The surface the binder came to cover consisted of a helix, a neighbouring strand and the loops beside them, on a putative Se/S carrier protein-like domain-containing protein from Lachnospiraceae. The binder was an antibody Fv. All structures and outcomes here were computed, with binding predicted from a model's score for the interface and never measured.

Target sequence: MREKKEKLVVSFLTTTQAMAAEKYCQSNQIPGRLIPLPSEISAECGIAWCTGLEEEERICQVIQDGGIQATGIHRVYLYE

Starting heavy and light chains: VH: EVQLVESGGGLVQPGGSLRLSCAASGFTKISTRSHWVRQAPGKGLEWVGLILLFIPGTIYDPKFQDRATISADNSKNTAYLQMNSLRAEDTAVYYCARQTLNNVWYWGQGTLVTVSS VL: DIQMTQSPSSLSASVGDRVTITCRASRDISNYLNWYQQKPGKAPKVLIYYTDNLEEGVPSRFSGSGSGTDYTLTISSLQPEDFATYYCLQSYISPKTFGQGTKVEIK

The two are predicted to dock like this:
């Protein structure tokens, strides 16, 4: 059974920044995955980082500490 | 010395709107979020929402989401709360608070909003 | 939403008494728990952040402890200036939520 769950989605300035964020999160054992940028956030093509709501504090820390050029953080309902 | 100064409170009729400002100065620690919290007379603290200060993003308590808007102007070190469709139950002191990297919240002195016919 | 249950709601104590206030979260908040003091007509003031870190300038009679869902603020020797209402705050997951407060009255 497929159902949507609320997820924390981080958008980035460039694909390179999205990949840097993935690498940084993996190094810090923060769960999540890269996804296509949801159309609810932007009509443009792109890549975003998707993680659980419980990771809010850690993902903010990673972005600041890693110097990651994120363009936003969003709550979006997505299929798991 | 850290200072947060709220302004924009006062008397508002039911159905009206409030627009509050929170000007920050004197912070030496990096601020990550600005929060709005309210306190009805004689009651406890109620979180309204936050805005991220280092990237775009807002999060609201669902009970306010349809009528509250939080914004910030980083060049002025100021956060704002707009809230529409006010009711008597929205009468409260509205505080802003700044959250630093170590999760400490520093609070302003508050501004009173009274919603009365 | 994470519910924060604070107890007691109020207490009366004498100067010099040891006072203990507890907060219980409805789920694990991973030590993202702060304690605030609010005096009548004033804004809340931080005492303890991240469970057990004392804010600079706060007297050492204040201490915090806990983990998981259960957290405690202790005042080791109550002073007249500690008459106030105390709140816990979880900052782990939005919406951020407060305990309902504990009013401490001096006999």
């Amino acid at each position: 059974m497929r159902e949507k769950k609320e997820k924390l989605v981080v958008s980035f300035l460039t694909t390179t920044q999205a990949m840097a964020a993935e690498k940084y999160c993996q190094s810090n054992q923060i769960p999540g995955r890269l996804i296509p940028l949801p159309s609810e956030i932007s009509a443009e093509c792109g890549i975003a980082w998707c993680t659980g709501l419980e990771e809010e504090e850690r993902i903010c820390q990673v972005i600041q500490d890693g110097g990651i050029q994120a363009t936003g953080i969003h709550r979006v309902y997505l299929y798991e | 010395e850290v200072q947060l100064v709220e302004s924009g409170g006062g008397l508002v009729q039911p159905g009206g709107s409030l627009r509050l400002s929170c000007a920050a100065s004197g912070f030496t620690k990096i601020s990550t979020r600005s929060h709005w919290v309210r306190q009805a007379p004689g009651k406890g603290l109620e979180w309204v929402g936050l805005i991220l200060l280092f990237i775009p993003g807002t999060i609201y308590d669902p009970k306010f989401q349809d009528r509250a808007t939080i914004s910030a102007d980083n060049s002025k070190n100021t956060a704002y709360l707009q809230m529409n469709s006010l009711r008597a139950e929205d009468t409260a002191v509205y505080y802003c608070a700044r959250q630093t990297l170590n999760n400490v919240w520093y609070w302003g002195q508050g501004t009173l909003v009274t919603v009365s016919s | 939403d994470i519910q924060m249950t604070q107890s007691p709601s109020s207490l009366s104590a004498s100067v010099g008494d040891r006072v203990t206030i507890t907060c219980r979260a409805s789920r694990d908040i991973s030590n993202y728990l702060n304690w605030y003091q609010q005096k009548p007509g004033k804004a809340p003031k931080v005492l303890i952040y991240y469970t057990d870190n004392l804010e600079e300038g706060v007297p050492s009679r204040f201490s915090g402890s806990g983990s998981g869902t259960d957290y405690t603020l202790t005042i080791s020797s109550l002073q007249p200036e500690d008459f106030a209402t105390y709140y816990c705050l979880q900052s782990y997951i939005s919406p951020k939520t407060f305990g309902q407060g504990t009013k401490v009255e001096i006999k």

Numbering runs sequentially along each chain. Binder residues are marked heavy or light, and unmarked residues belong to the target. The starting Fv, which the model could not place with confidence, served as the first working design.

Light S94N, in CDR-L3, made the design inferior by the score. Asparagine offered a longer polar side chain than serine, but neither version had a reliable placement, so no contact could explain the difference. The serine stayed.

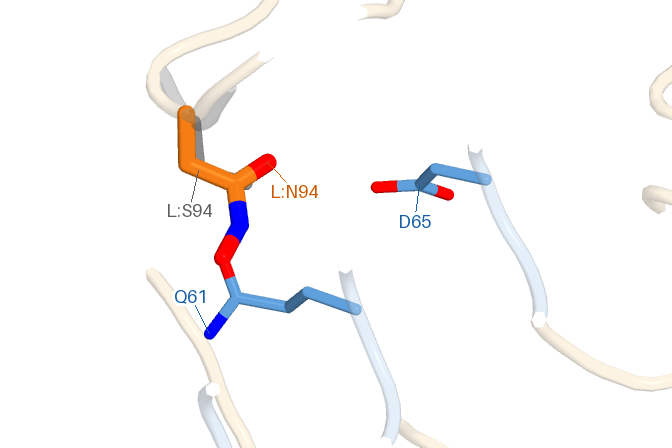
Light S94N near target Q61 and D65, with the old binder laid onto the new pose, the old side chain gray, the new one orange and target residues blue. Dashes in these pictures mark polar contacts in a single prediction; the text goes by what most predictions agree on, which may be fewer bonds.

With heavy R33K, in CDR-H1, predicted affinity increased. The previously uncertain complex took on a defined pose, in which heavy K33 formed salt bridges with E56 and E57 on the target helix. Arginine is also positive, so the gain probably came from how lysine's smaller, flexible tip fitted the acidic pair. This became the working design.

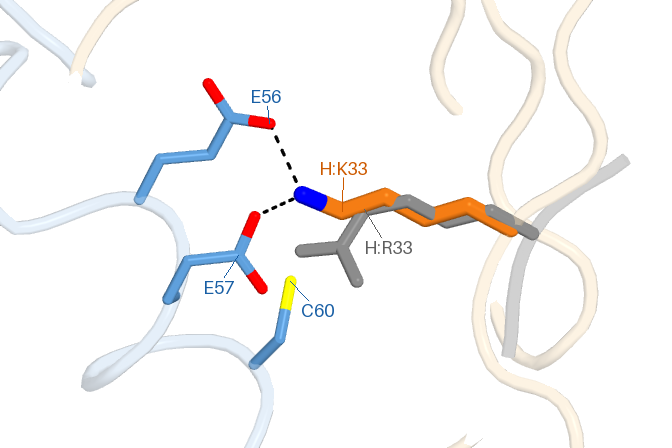
Heavy R33K with target E56, E57 and C60.

Light I93K, in CDR-L3, was predicted to destabilize the complex severely. The isoleucine had rested against L53 and E54 in a target loop, and with lysine the pose became uncertain. A positive charge near E54 might have looked attractive, but a branched hydrophobic group apparently suited this spot better.

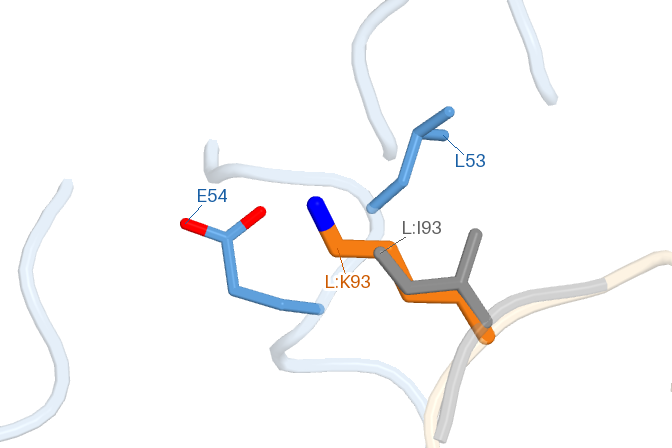
Light I93K laid onto the earlier design's pose, with target L53 and E54.

Heavy I59Q, in CDR-H2, was expected to hurt binding. Glutamine kept the isoleucine's packing against R75 and added hydrogen bonds to E56 and R75, while heavy I55 gained contact with T71. However, heavy P56 lost T71, and light S94 lost its hydrogen bond to E56. The new polar contacts may have come at the expense of better-placed existing ones.

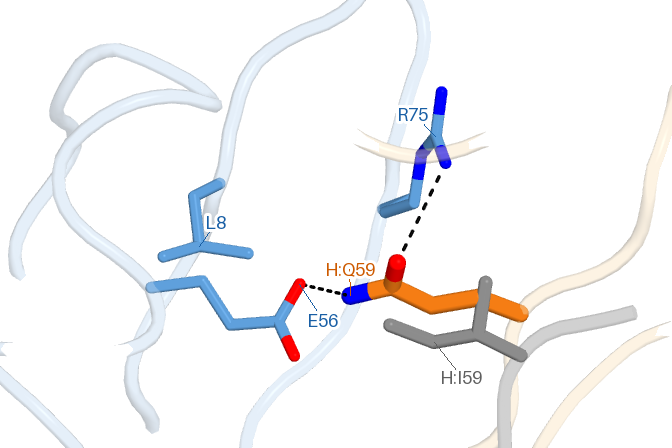
Heavy I59Q with target L8, E56 and R75.

Predicted affinity decreased with heavy P56V, also in CDR-H2. Proline had lain against T71 and G72 on the target strand, with a backbone-to-backbone hydrogen bond to I73. Valine preserved the bond but lost the packing, which suggested that the compact ring contributed a fit of its own.

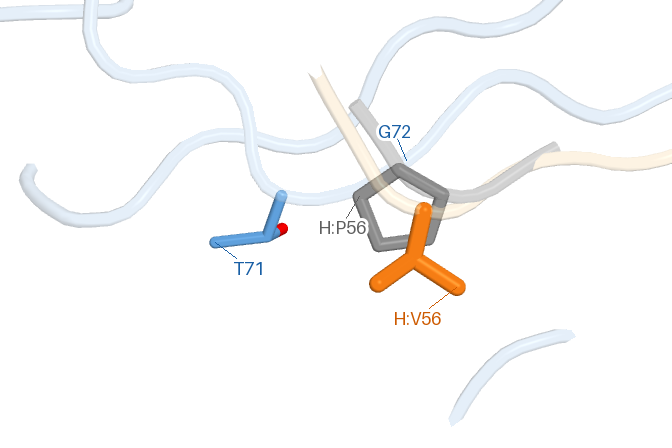
Heavy P56V with target T71 and G72.

The design carrying heavy L50K, in CDR-H2, was inferior by the score. Leucine had only grazed E56, and lysine left the binder without a dependable pose. Although E56 was a potential salt-bridge partner, a further positive charge may have been hard to accommodate with heavy K33 already there.

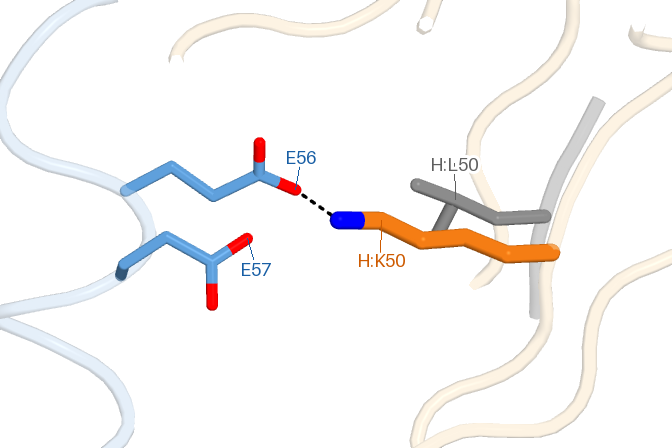
Heavy L50K with target E56 and E57.

Light I93W brought a large decrease in predicted affinity. The isoleucine's contacts with L53 and E54 gave way to an unresolved placement, as they had with lysine. Since both a charged and an aromatic replacement fared badly, isoleucine's size and shape seemed to matter beyond hydrophobicity alone.

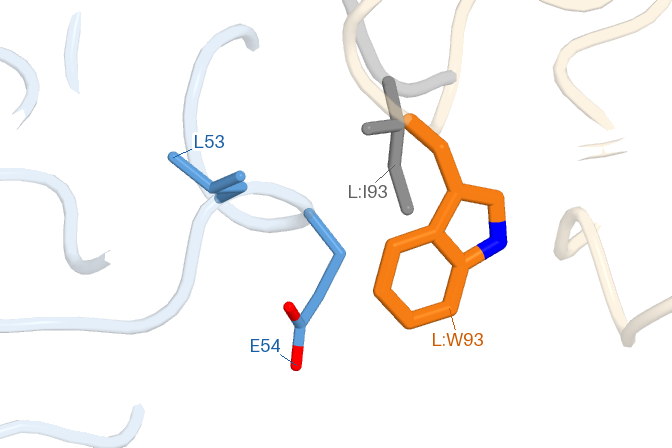
Light I93W with target L53 and E54.

Heavy L101Q, in CDR-H3, was predicted to stabilize the complex greatly. Leucine had leaned on Q64, whereas glutamine only brushed Q61, and the backbone of heavy S31 gained a hydrogen bond to Q64. A polar residue may have suited this glutamine-rich stretch of helix and freed Q64 to bond, though the contacts only partly explained so large a gain. The working design now carried heavy K33 and heavy Q101.

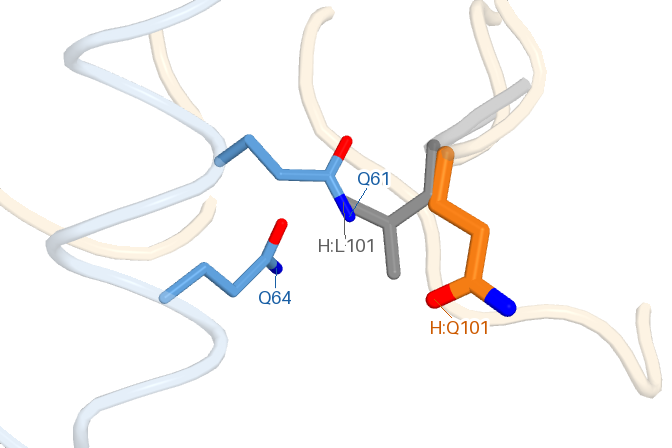
Heavy L101Q with target Q61 and Q64.

Heavy F54W, in CDR-H2, was expected to hurt considerably. Phenylalanine had sat against C60, I63 and Q64 on the helix. Tryptophan kept these contacts and also reached I73, but the hydrogen bond from heavy S31 to Q64 disappeared. The larger ring probably disturbed the surrounding fit, despite touching more of the target.

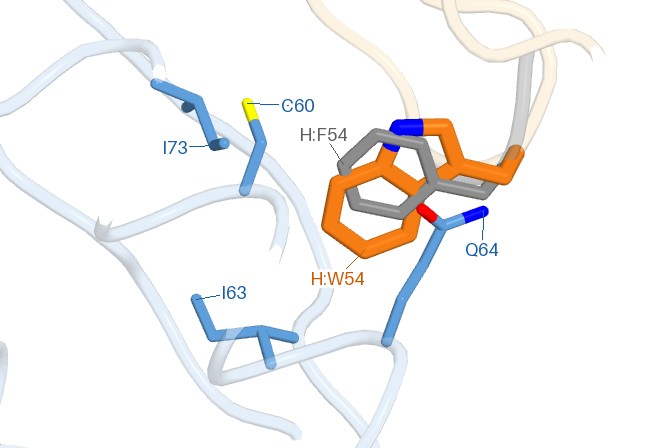
Heavy F54W with target C60, I63, Q64 and I73.

Heavy I30K, in CDR-H1, left predicted affinity essentially unchanged. A glancing contact with Q64 was replaced by a salt bridge with D65. Exposed salt bridges often gain little over the same charges in water, which may have applied at this edge of the interface. The working design kept isoleucine.

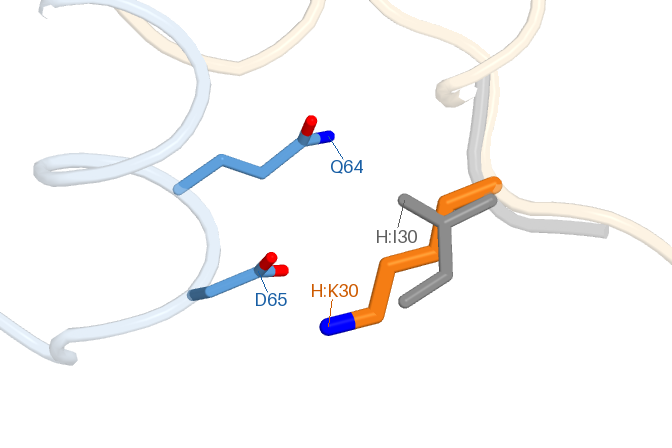
Heavy I30K with target Q64 and D65.

Heavy P56L gave a design that was far inferior by the score. Leucine made no lasting contact with the target, giving up both the packing against T71 and G72 and the backbone bond to I73. Nearby, heavy I55 lost I73, heavy I59 moved from R75 to I73, heavy L52 gained C60, and heavy S31 lost its bond to Q64. Together with the valine result, this suggested that proline held CDR-H2 in a shape matching the strand.

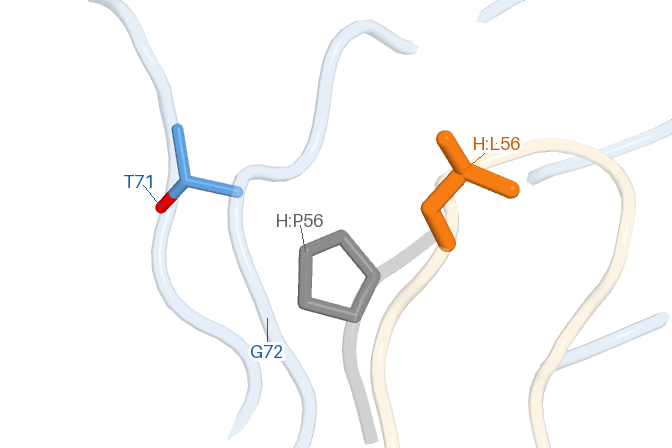
Heavy P56L with target T71 and G72.

A large destabilization was predicted for light S94R. In the working design, the serine hydrogen-bonded to E56 and, through its backbone, to R75. With arginine, the model no longer settled on a placement. Asparagine had also done worse than serine, albeit before there was a defined pose, so the position probably had room only for a small side chain.

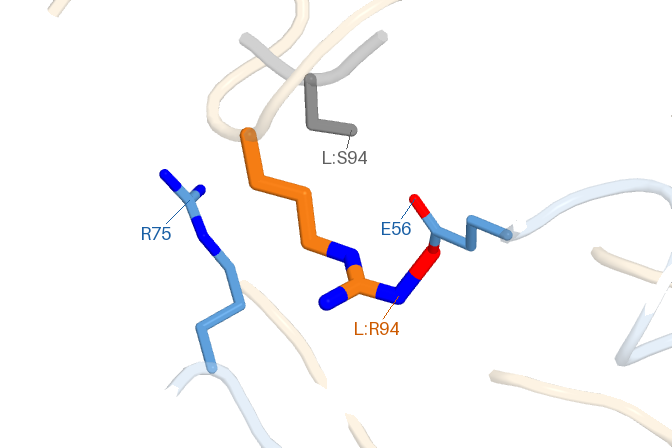
Light S94R with target E56 and R75.

Predicted affinity decreased sharply with heavy F54G. Removing the ring reduced the packing against C60, I63 and Q64 to a faint touch on Q64. Heavy I55 lost G72 and I73, and heavy S31 lost its bond to Q64, while heavy L52 picked up C60. With tryptophan apparently too large and glycine leaving the patch bare, phenylalanine looked well sized for it.

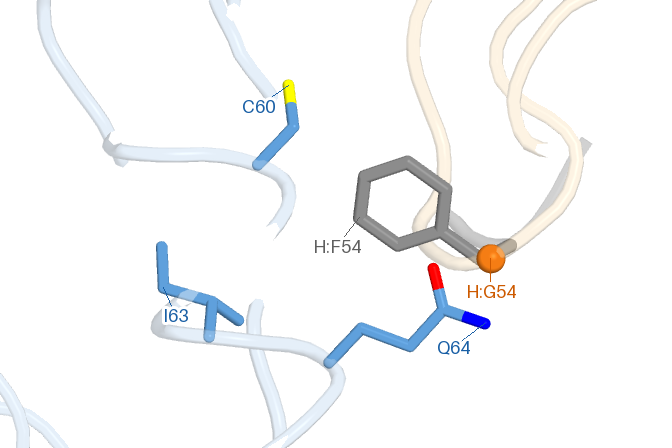
Heavy F54G with target C60, I63 and Q64.

Heavy Q99V, in CDR-H3, was expected to hurt binding badly. Glutamine had hydrogen-bonded to E57, and the valine design could not be positioned reliably. Valine's short, nonpolar side chain cannot donate a hydrogen bond, so the acid probably lost an important partner.

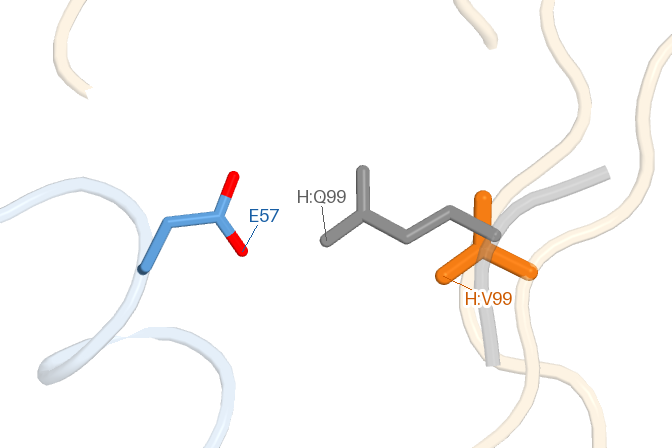
Heavy Q99V with target E57.

The edit heavy L52F, in CDR-H2, made the design superior by the score. Leucine had contacted only I73, whereas phenylalanine spanned E56, C60 and I73, and heavy K33 gained packing against E56. The ring appeared to fill the space between helix and strand more completely. Heavy S31 lost its bond to Q64 here too, so that bond was not required for a favorable prediction. Heavy F52 joined the working design.

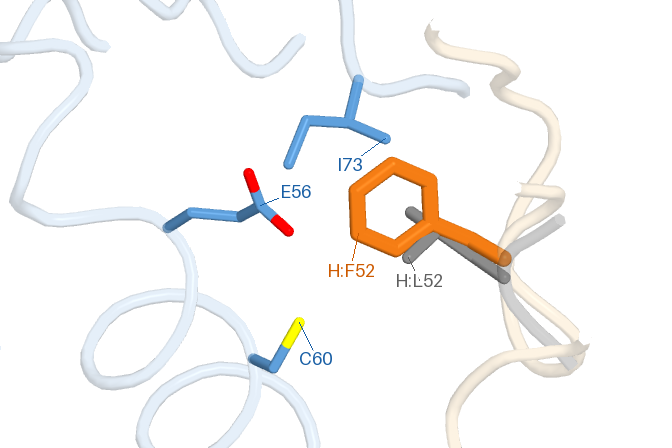
Heavy L52F with target E56, C60 and I73.

Light S91Y, in CDR-L3, was expected neither to help nor to hurt appreciably. Serine had been at the limit of contact with E57, and tyrosine lay against it more fully. Extra packing may have offered little to an acid that already had polar partners, and the serine was retained.

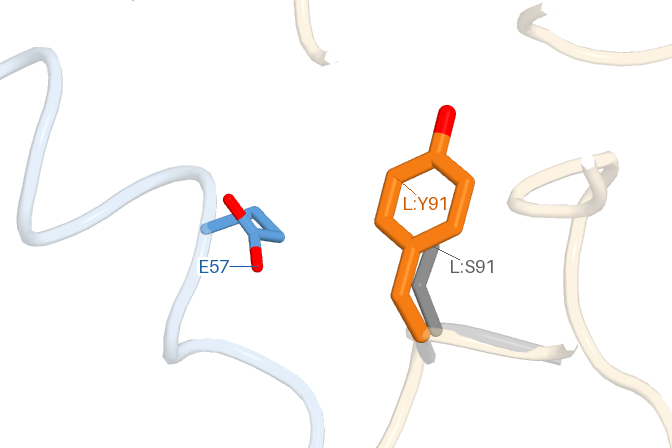
Light S91Y with target E57.

With heavy I30W, the design was about level by the score. Isoleucine's marginal contact with Q64 disappeared, and tryptophan found no consistent partner. As lysine had also made little difference, this position seemed peripheral, and the edit was not carried forward.

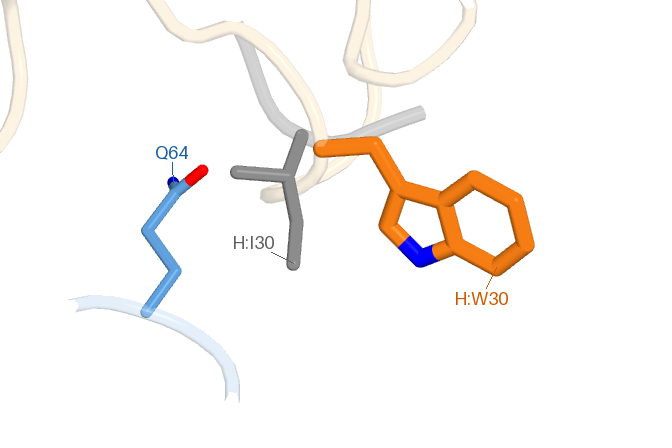
Heavy I30W with target Q64.

The best design overall combined heavy R33K, heavy L101Q and heavy L52F with the original light chain. It was far superior to the start by the score, and its predicted interface was confident.

Final heavy and light chains: VH: EVQLVESGGGLVQPGGSLRLSCAASGFTKISTKSHWVRQAPGKGLEWVGLIFLFIPGTIYDPKFQDRATISADNSKNTAYLQMNSLRAEDTAVYYCARQTQNNVWYWGQGTLVTVSS VL: DIQMTQSPSSLSASVGDRVTITCRASRDISNYLNWYQQKPGKAPKVLIYYTDNLEEGVPSRFSGSGSGTDYTLTISSLQPEDFATYYCLQSYISPKTFGQGTKVEIK

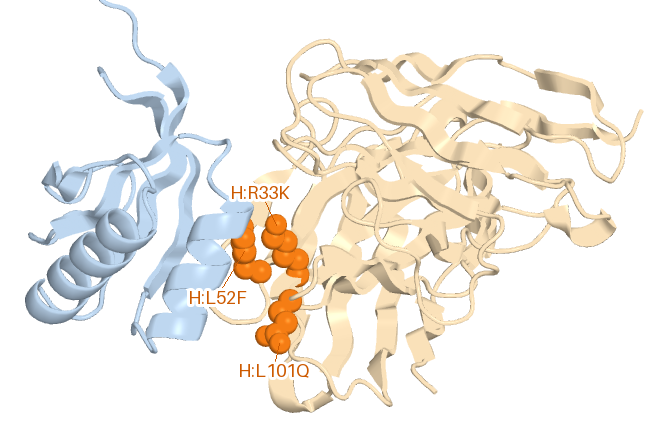
The whole final complex, with the target pale blue, the binder pale orange and the side chains that differ from the start shown as orange spheres.

The predictions favored well-placed polar partners for the acidic pair on the helix. Heavy K33 formed salt bridges with both E56 and E57, light K96 and the small light S94 engaged E56, and heavy Q99 hydrogen-bonded to E57. Light Y32 also lay against E57, though neither it nor light K96 was varied. Further along the helix, near Q61 and Q64, glutamine was strongly preferred to leucine at heavy 101.

Around C60, I63 and I73, the predictions favored hydrophobic side chains of closely matched size: phenylalanines at heavy 52 and 54, supported by the unvaried heavy I55 against I63, A70 and I73. Proline at heavy 56 suited the strand, and isoleucines were preferred at heavy 59 against R75 and at light 93 against L53 and E54. Light Y92, also untested, added contact with E54.

The changes to avoid, by these predictions, were extra positive charge at heavy 50, light 93 or light 94, tryptophan at heavy 54 or light 93, and loss of the heavy F54 ring, the heavy P56 ring or the heavy Q99 amide. The edits tried at heavy 30 and light 91 made little difference. Across the site, the predictions rewarded fit more consistently than they rewarded added contacts.